Side-chain replacements in a minibinder against a phage tail assembly protein

The target is a phage tail assembly protein from Falsiroseomonas, possibly a single domain of it: MTITTLKLSAPITAHGDPMTALNLRHATGRDIRECGLPYRLDSEGGIIIDSRAAHRMIAQLAAVPPSSIDQLSGPDWNNAAQAVLTMVAGQQVAAVEAALAEALGSAAGD

The starting design is a minibinder of 88 residues: DDDDDFLDAFASGEELVELLASLIQEANFVIQKLKKTGDIKRVIKDFKDILKILKKLAKKTDDSELKFNIKYLIKILEKAIKKLEKRQ

Modelled complex:
């Protein structure tokens, strides 16, 4: 589906090597369970970014230690967090489809 | 221009992802309402309200992955409304 490559404005160090880009693989349900949902919705429909969960998920999807993500510039971190939020939102859309199919009795599936 | 004043508070790409997340949660709430009450008329109205915002949101973003996710949700909700209207 998606591997998102984010060019960095400043290099970081991961596994002892310099990196100038993050390569974020597709997030799975396991990633969400292990890292937490990188955003939450308040009761009024607003969104609250969970920066700690987003940070963990960036590291996990990029296959680098969280300490490497600590090195990101503010803009680079924000871009990575946005990519993660977009990926997770896409997973939630697929979950809505499944929930709708169940609720509407589309279980006429063989 | 003036038709998207509701969306003016969500001018940035970060804010557009946040709005999509909110609309997804609203959709999940409406699904639970359908399961709990069976109020088909109310559910159809709620989904149509969400669709209106989603269609405006799809126009505001040039991010291809975000746009794809928005259009996917639109398609899902349109299909659900069609099914629900047949039950009325």
């Amino acid at each position: 589906m998606t591997i998102t490559t984010l060019k960095l404005s400043a290099p970081i160090t991961a596994h002892g090597d310099p990196m100038t880009a993050l390569n974020l693989r597709h997030a799975t349900g396991r990633d969400i369970r292990e890292c937490g949902l990188p955003y939450r919705l308040d009761s009024e429909g607003g969104i609250i970014i969970d920066s700690r969960a987003a940070h963990r998920m960036i590291a996990q999807l990029a296959a680098v230690p969280p300490s490497s993500i600590d090195q990101l510039s503010g803009p680079d971190w924000n871009n990575a967090a946005q990519a993660v939020l977009t990926m997770v939102a896409g997973q939630q859309v697929a979950a809505v489809e499944a929930a709708l199919a169940e609720a509407l009795g589309s279980a006429a599936g063989d | 221009d003036d038709d998207d004043d509701f969306l003016d508070a969500f001018a940035s790409g970060e804010e557009l992802v946040e709005l999509l997340a909110s609309l997804i949660q609203e959709a999940n709430f409406v699904i639970q309402k359908l399961k709990k009450t069976g109020d088909i008329k109310r559910v159809i109205k709620d989904f149509k309200d969400i669709l209106k915002i989603l269609k405006k949101l799809a126009k505001k973003t040039d991010d291809s992955e975000l746009k794809f996710n928005i259009k996917y949700l639109i398609k899902i909700l349109e299909k659900a409304i069609k099914k629900l209207e047949k039950r009325q």

All structures and outcomes described here are predictions, with no measurement of binding behind them.

The first variant carries V17I in helix 2 of the binder, where the valine rests against target L85. In the prediction it comes out level with the parent sequence, the best design so far, and is not kept. Isoleucine retains target L85 and also reaches Q82, but its extra carbon appears to add little.

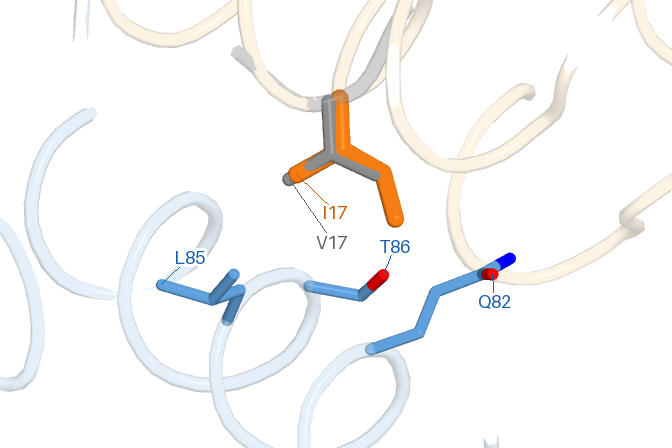
V17I with target Q82, L85 and T86, showing the old side chain in gray, the new in orange and target residues in blue. Dashes in these pictures mark polar contacts in a single prediction; the text goes by what most predictions agree on, which may be fewer bonds.

S22N, also in helix 2, replaces a serine that hydrogen bonds to the backbone of target G45. The prediction is essentially unchanged, and serine stays. Asparagine bonds to the backbone of target I47 instead and lies against that residue, probably an even trade.

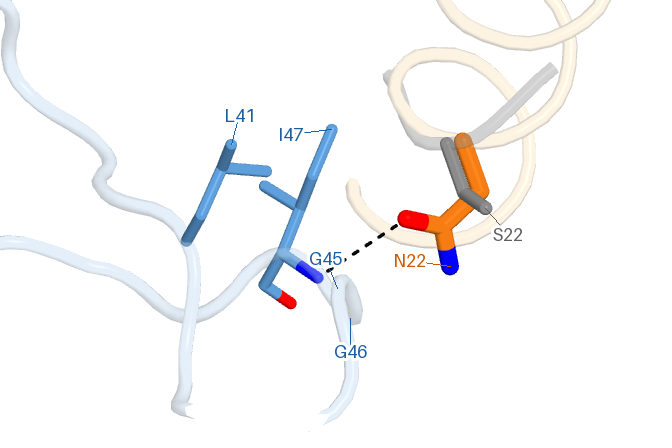
S22N with target L41, G45, G46 and I47.

V17A shortens the binder valine that touches target L85. This variant ties with the parent sequence and is set aside. Alanine still reaches target L85, so the position seems to tolerate a nonpolar side chain somewhat smaller or larger than valine.

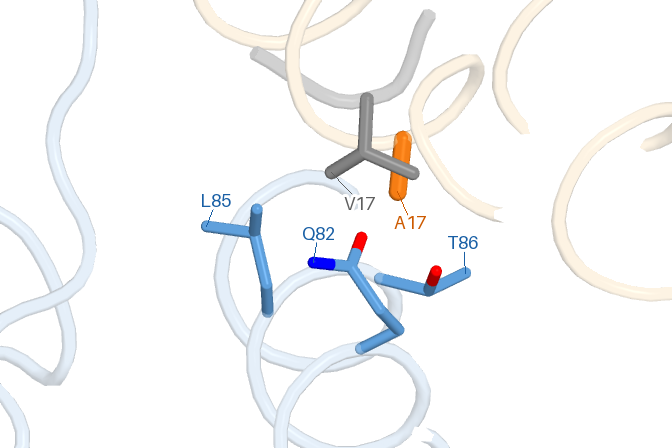
V17A with target Q82, L85 and T86.

In helix 4, Y72V replaces a tyrosine that lies across target V93, A94 and E97 and hydrogen bonds to E97. The variant comes out behind in the prediction and is dropped. It cannot be placed reliably on the target, so its contacts are unknown. Valine probably lacks the reach to cover this helical surface, and its side chain cannot form the hydrogen bond.

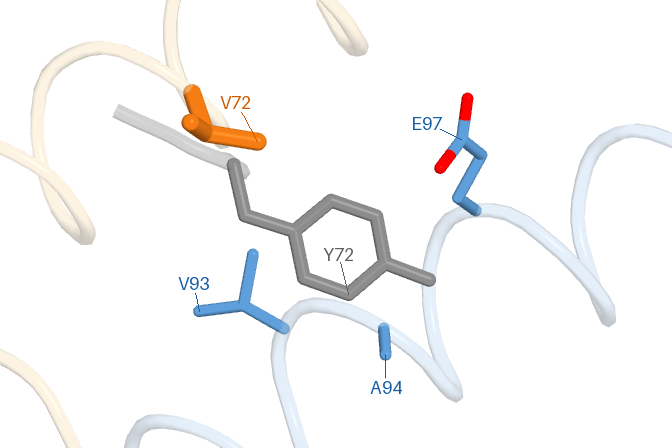
Y72V with target V93, A94 and E97.

I24Y changes a helix 2 isoleucine seated against target A89, Q92 and V93. The prediction puts the variant behind, and isoleucine is retained. No dependable bound arrangement emerges. A plausible reason is that a site suited to a compact aliphatic group cannot accommodate a long ring with a polar tip.

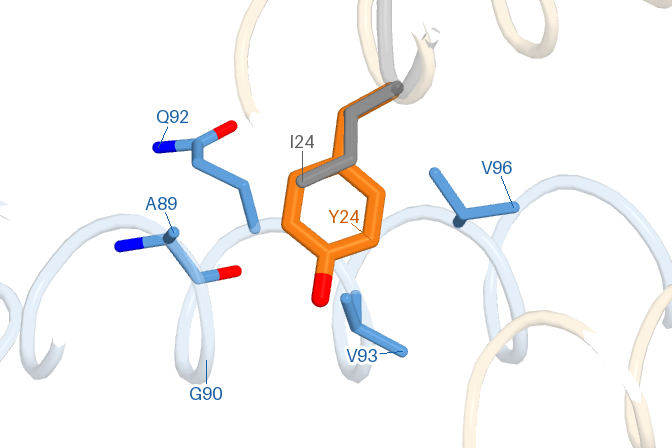
I24Y superimposed on the parent pose, with target A89, Q92, V93 and V96.

L73W places tryptophan in helix 4, where leucine meets target V93. It comes out behind the parent sequence and is discarded. The modelled complex is too uncertain to supply contacts, although the bulky indole may prevent the binder and target helices from closing together.

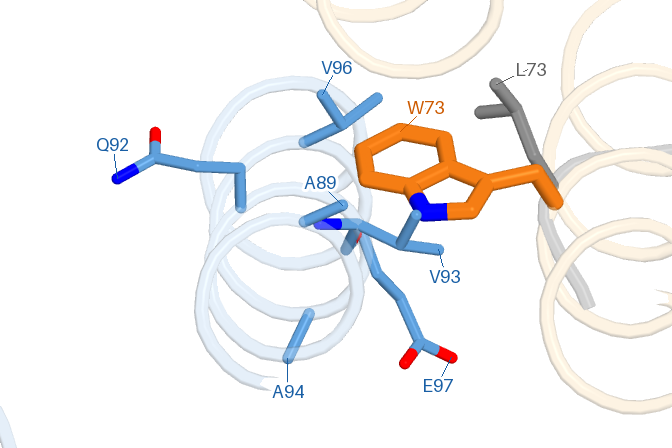
L73W superimposed on the parent pose, with target A89, V93, V96 and E97.

F47Q replaces a helix 3 phenylalanine in contact with target L100. In the prediction this variant falls behind, so phenylalanine stays. Its position on the target is unresolved. A polar amide is probably a poor substitute for a ring beside leucine, and it may also loosen the packing of the binder's own helices.

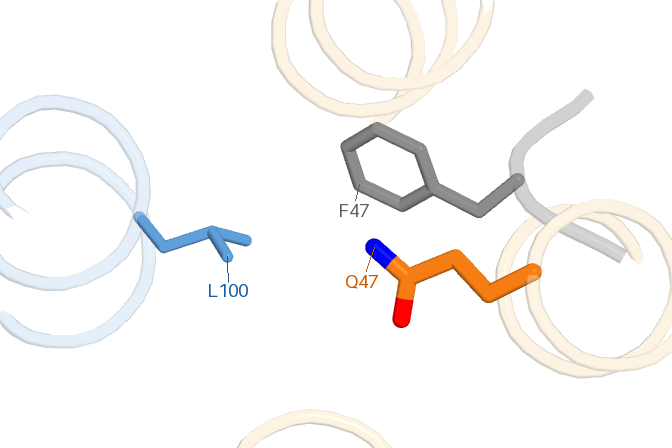
F47Q with target L100.

L34F enlarges a helix 2 leucine that only grazes target A103 and L104. The result is level with the parent sequence, which is retained. Phenylalanine meets target A107, a small contact that may be too peripheral to matter.

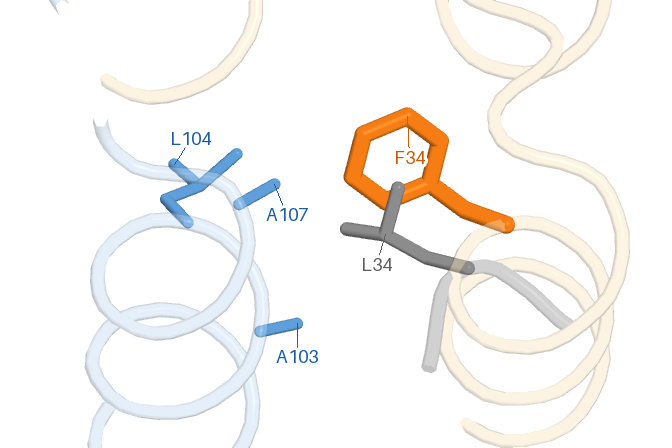
L34F with target A103, L104 and A107.

E18I replaces a helix 2 glutamate lying against I47, on a strand of the target. The variant comes out ahead in the prediction and becomes the parent sequence. Isoleucine touches both target I47 and I49. Elsewhere, binder L20 gains contact with target A89 and binder S22 with target I47, while binder E14 no longer packs against target Q82. The likely explanation is that a branched hydrocarbon suits the strand's isoleucines better than a carboxylate, which is costly to withdraw from water.

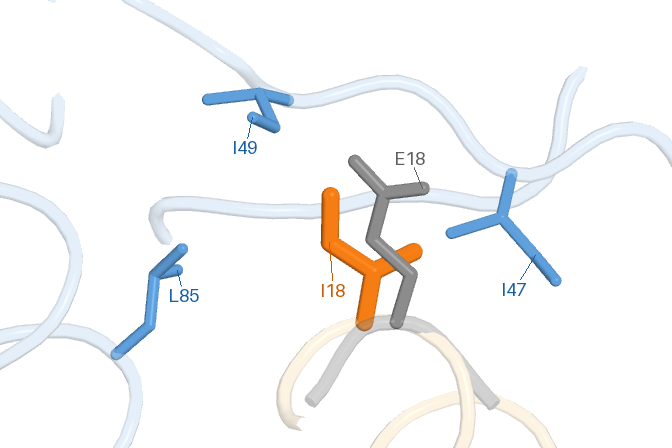
E18I with target I47, I49 and L85.

On this background, Q25F replaces a helix 2 glutamine that touches target Y39 and L41. The prediction does not separate the variant from its parent, and glutamine stays. The ring keeps target L41 but not Y39, and binder S22 loses its packing against target I47. These losses may offset any benefit from the more hydrophobic side chain.

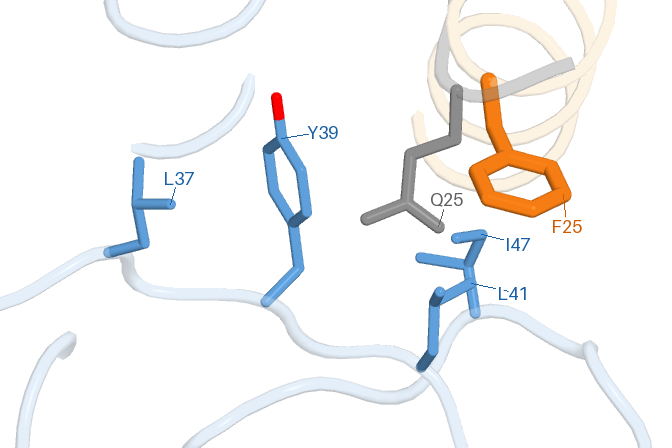
Q25F with target L37, Y39, L41 and I47.

E14I alters a helix 2 glutamate that rests on target I49 and hydrogen bonds through its own backbone to target Q82. This variant comes out far ahead in the prediction, and the parent sequence now carries both E14I and E18I. The new isoleucine packs against target Q82, which also gains a hydrogen bond from binder D63. Binder L20, S22 and L73 lose contacts with target A89, I47 and V96, respectively. The contacts alone do not explain so large a gain, but removing another charge from beside the hydrophobic strand may contribute.

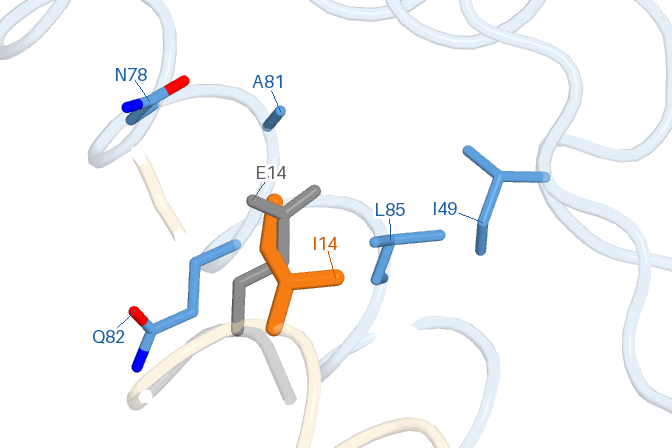
E14I with target I49, N78, A81, Q82 and L85.

A80L lengthens a helix 4 alanine that sits against target L100. It comes out behind in the prediction and is not carried forward. Leucine reaches target L104 as well as L100, but binder F47 and K83 part from target L100 and L104, respectively, and the bond between binder D63 and target Q82 disappears. The larger side chain seems to act as a wedge, making its own contact at the expense of others.

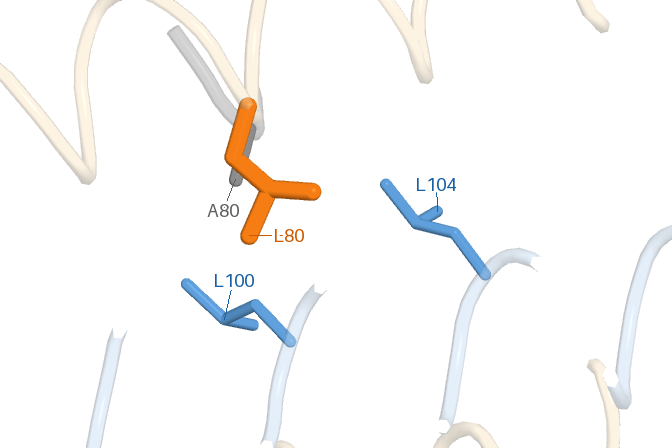
A80L with target L100 and L104.

F10Y adds a hydroxyl to a binder loop residue that has no consistent contact with the target. The variant finishes level, leaving the parent sequence as it is. Tyrosine likewise finds no lasting partner, which probably accounts for the lack of effect.

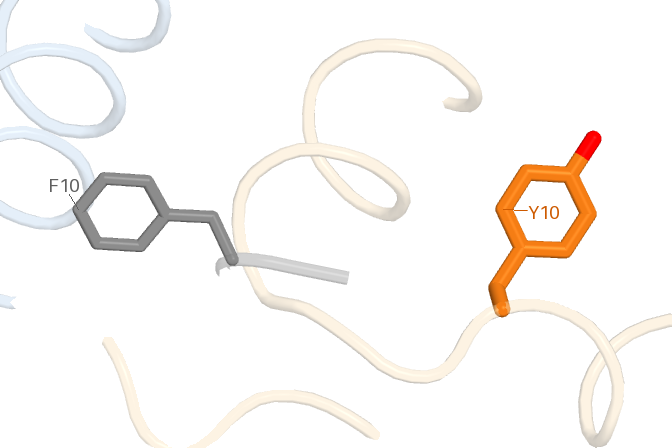
F10Y with the parent binder superimposed on the variant pose and no target residue near enough to draw.

A21V enlarges a helix 2 alanine facing the target strand residues Y39 and I47. The prediction places it ahead, and it joins E14I and E18I in the parent sequence. Valine keeps the same partners. Contact with target I49 passes from binder I18 to I14, and binder Q25 leaves target L41. The added methyl groups plausibly fill the space against the strands more completely.

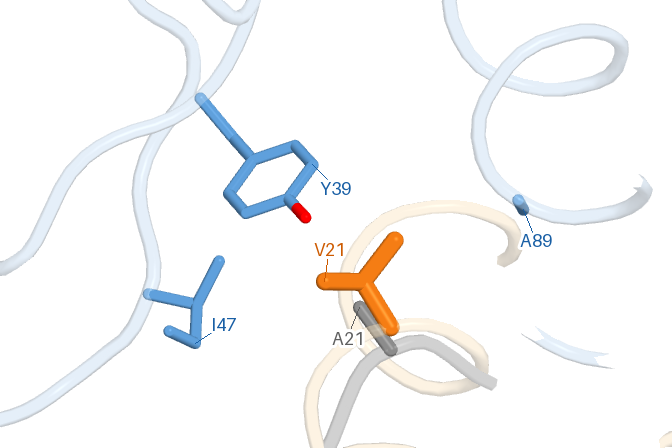
A21V with target Y39, I47 and A89.

D5A removes a charge from helix 1, at an aspartate that does not engage the target in any sustained way. The variant comes out even with its parent and is not adopted. Alanine makes no regular contact either, suggesting that this charge matters little to the interface.

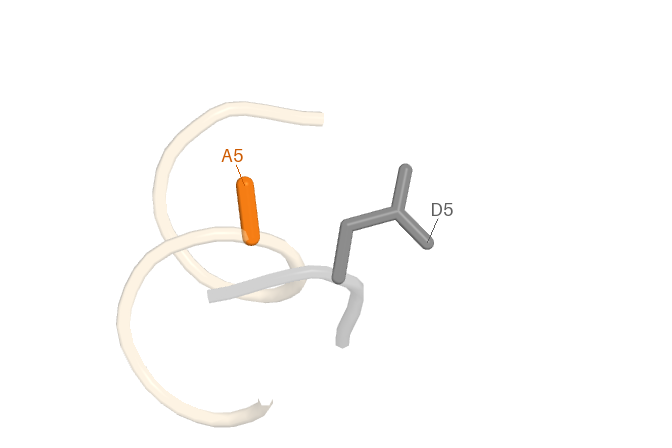
D5A, with no target residue near enough to draw.

K75R exchanges basic residues in helix 4, where the lysine has no persistent target partner. The predicted standing is about the same, and lysine remains. Arginine also stays off the target and preserves the charge, so the interface presumably sees little difference.

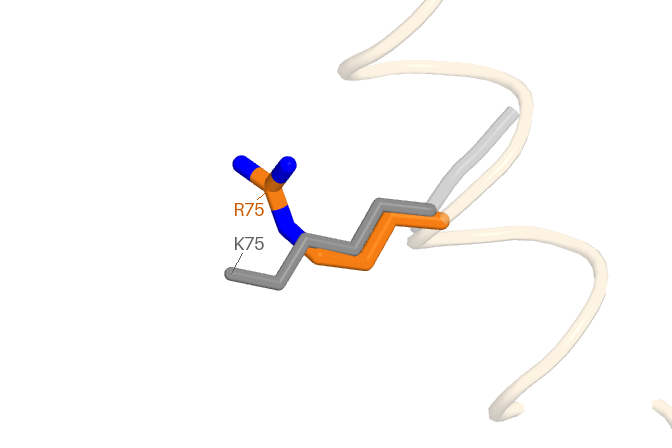
K75R, with no target residue near enough to draw.

The best design overall combines E14I, E18I and A21V, has a confidently modelled interface, and comes out far ahead of the starting design in the prediction: DDDDDFLDAFASGIELVILLVSLIQEANFVIQKLKKTGDIKRVIKDFKDILKILKKLAKKTDDSELKFNIKYLIKILEKAIKKLEKRQ

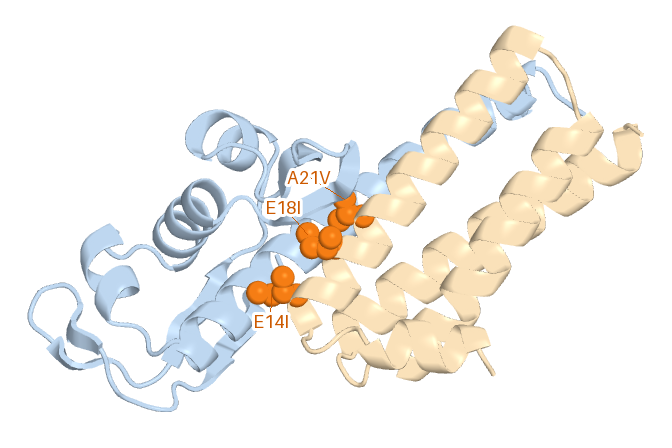
The final complex, with the target in pale blue, the binder in pale orange and the E14I, E18I and A21V side chains as orange spheres.

For this target, the predictions favor branched aliphatic side chains at binder positions 14, 18 and 21. These form a stripe along helix 2 that covers the target's strand residues Y39 and I47 to I49 and its helical residues Q82 and L85. Isoleucine is preferred to glutamate at 14 and 18, and valine to alanine at 21. Added hydrophobicity does not help everywhere, since the replacements at binder positions 17, 25 and 34 bring no predicted gain.

Along the target's helical surface from A89 to L104, the predictions favor keeping the existing fit: aliphatic binder residues at I24 and L73, an aromatic F47 and a small A80 against target L100, and binder Y72 with its ring on target V93 and its hydrogen bond to E97. Binder D63, N69 and R87 supply further modelled hydrogen bonds, though no variant tests them. The changes to avoid on this surface are added bulk at binder positions 24, 73 and 80, and smaller or more polar substitutes for the rings at 47 and 72.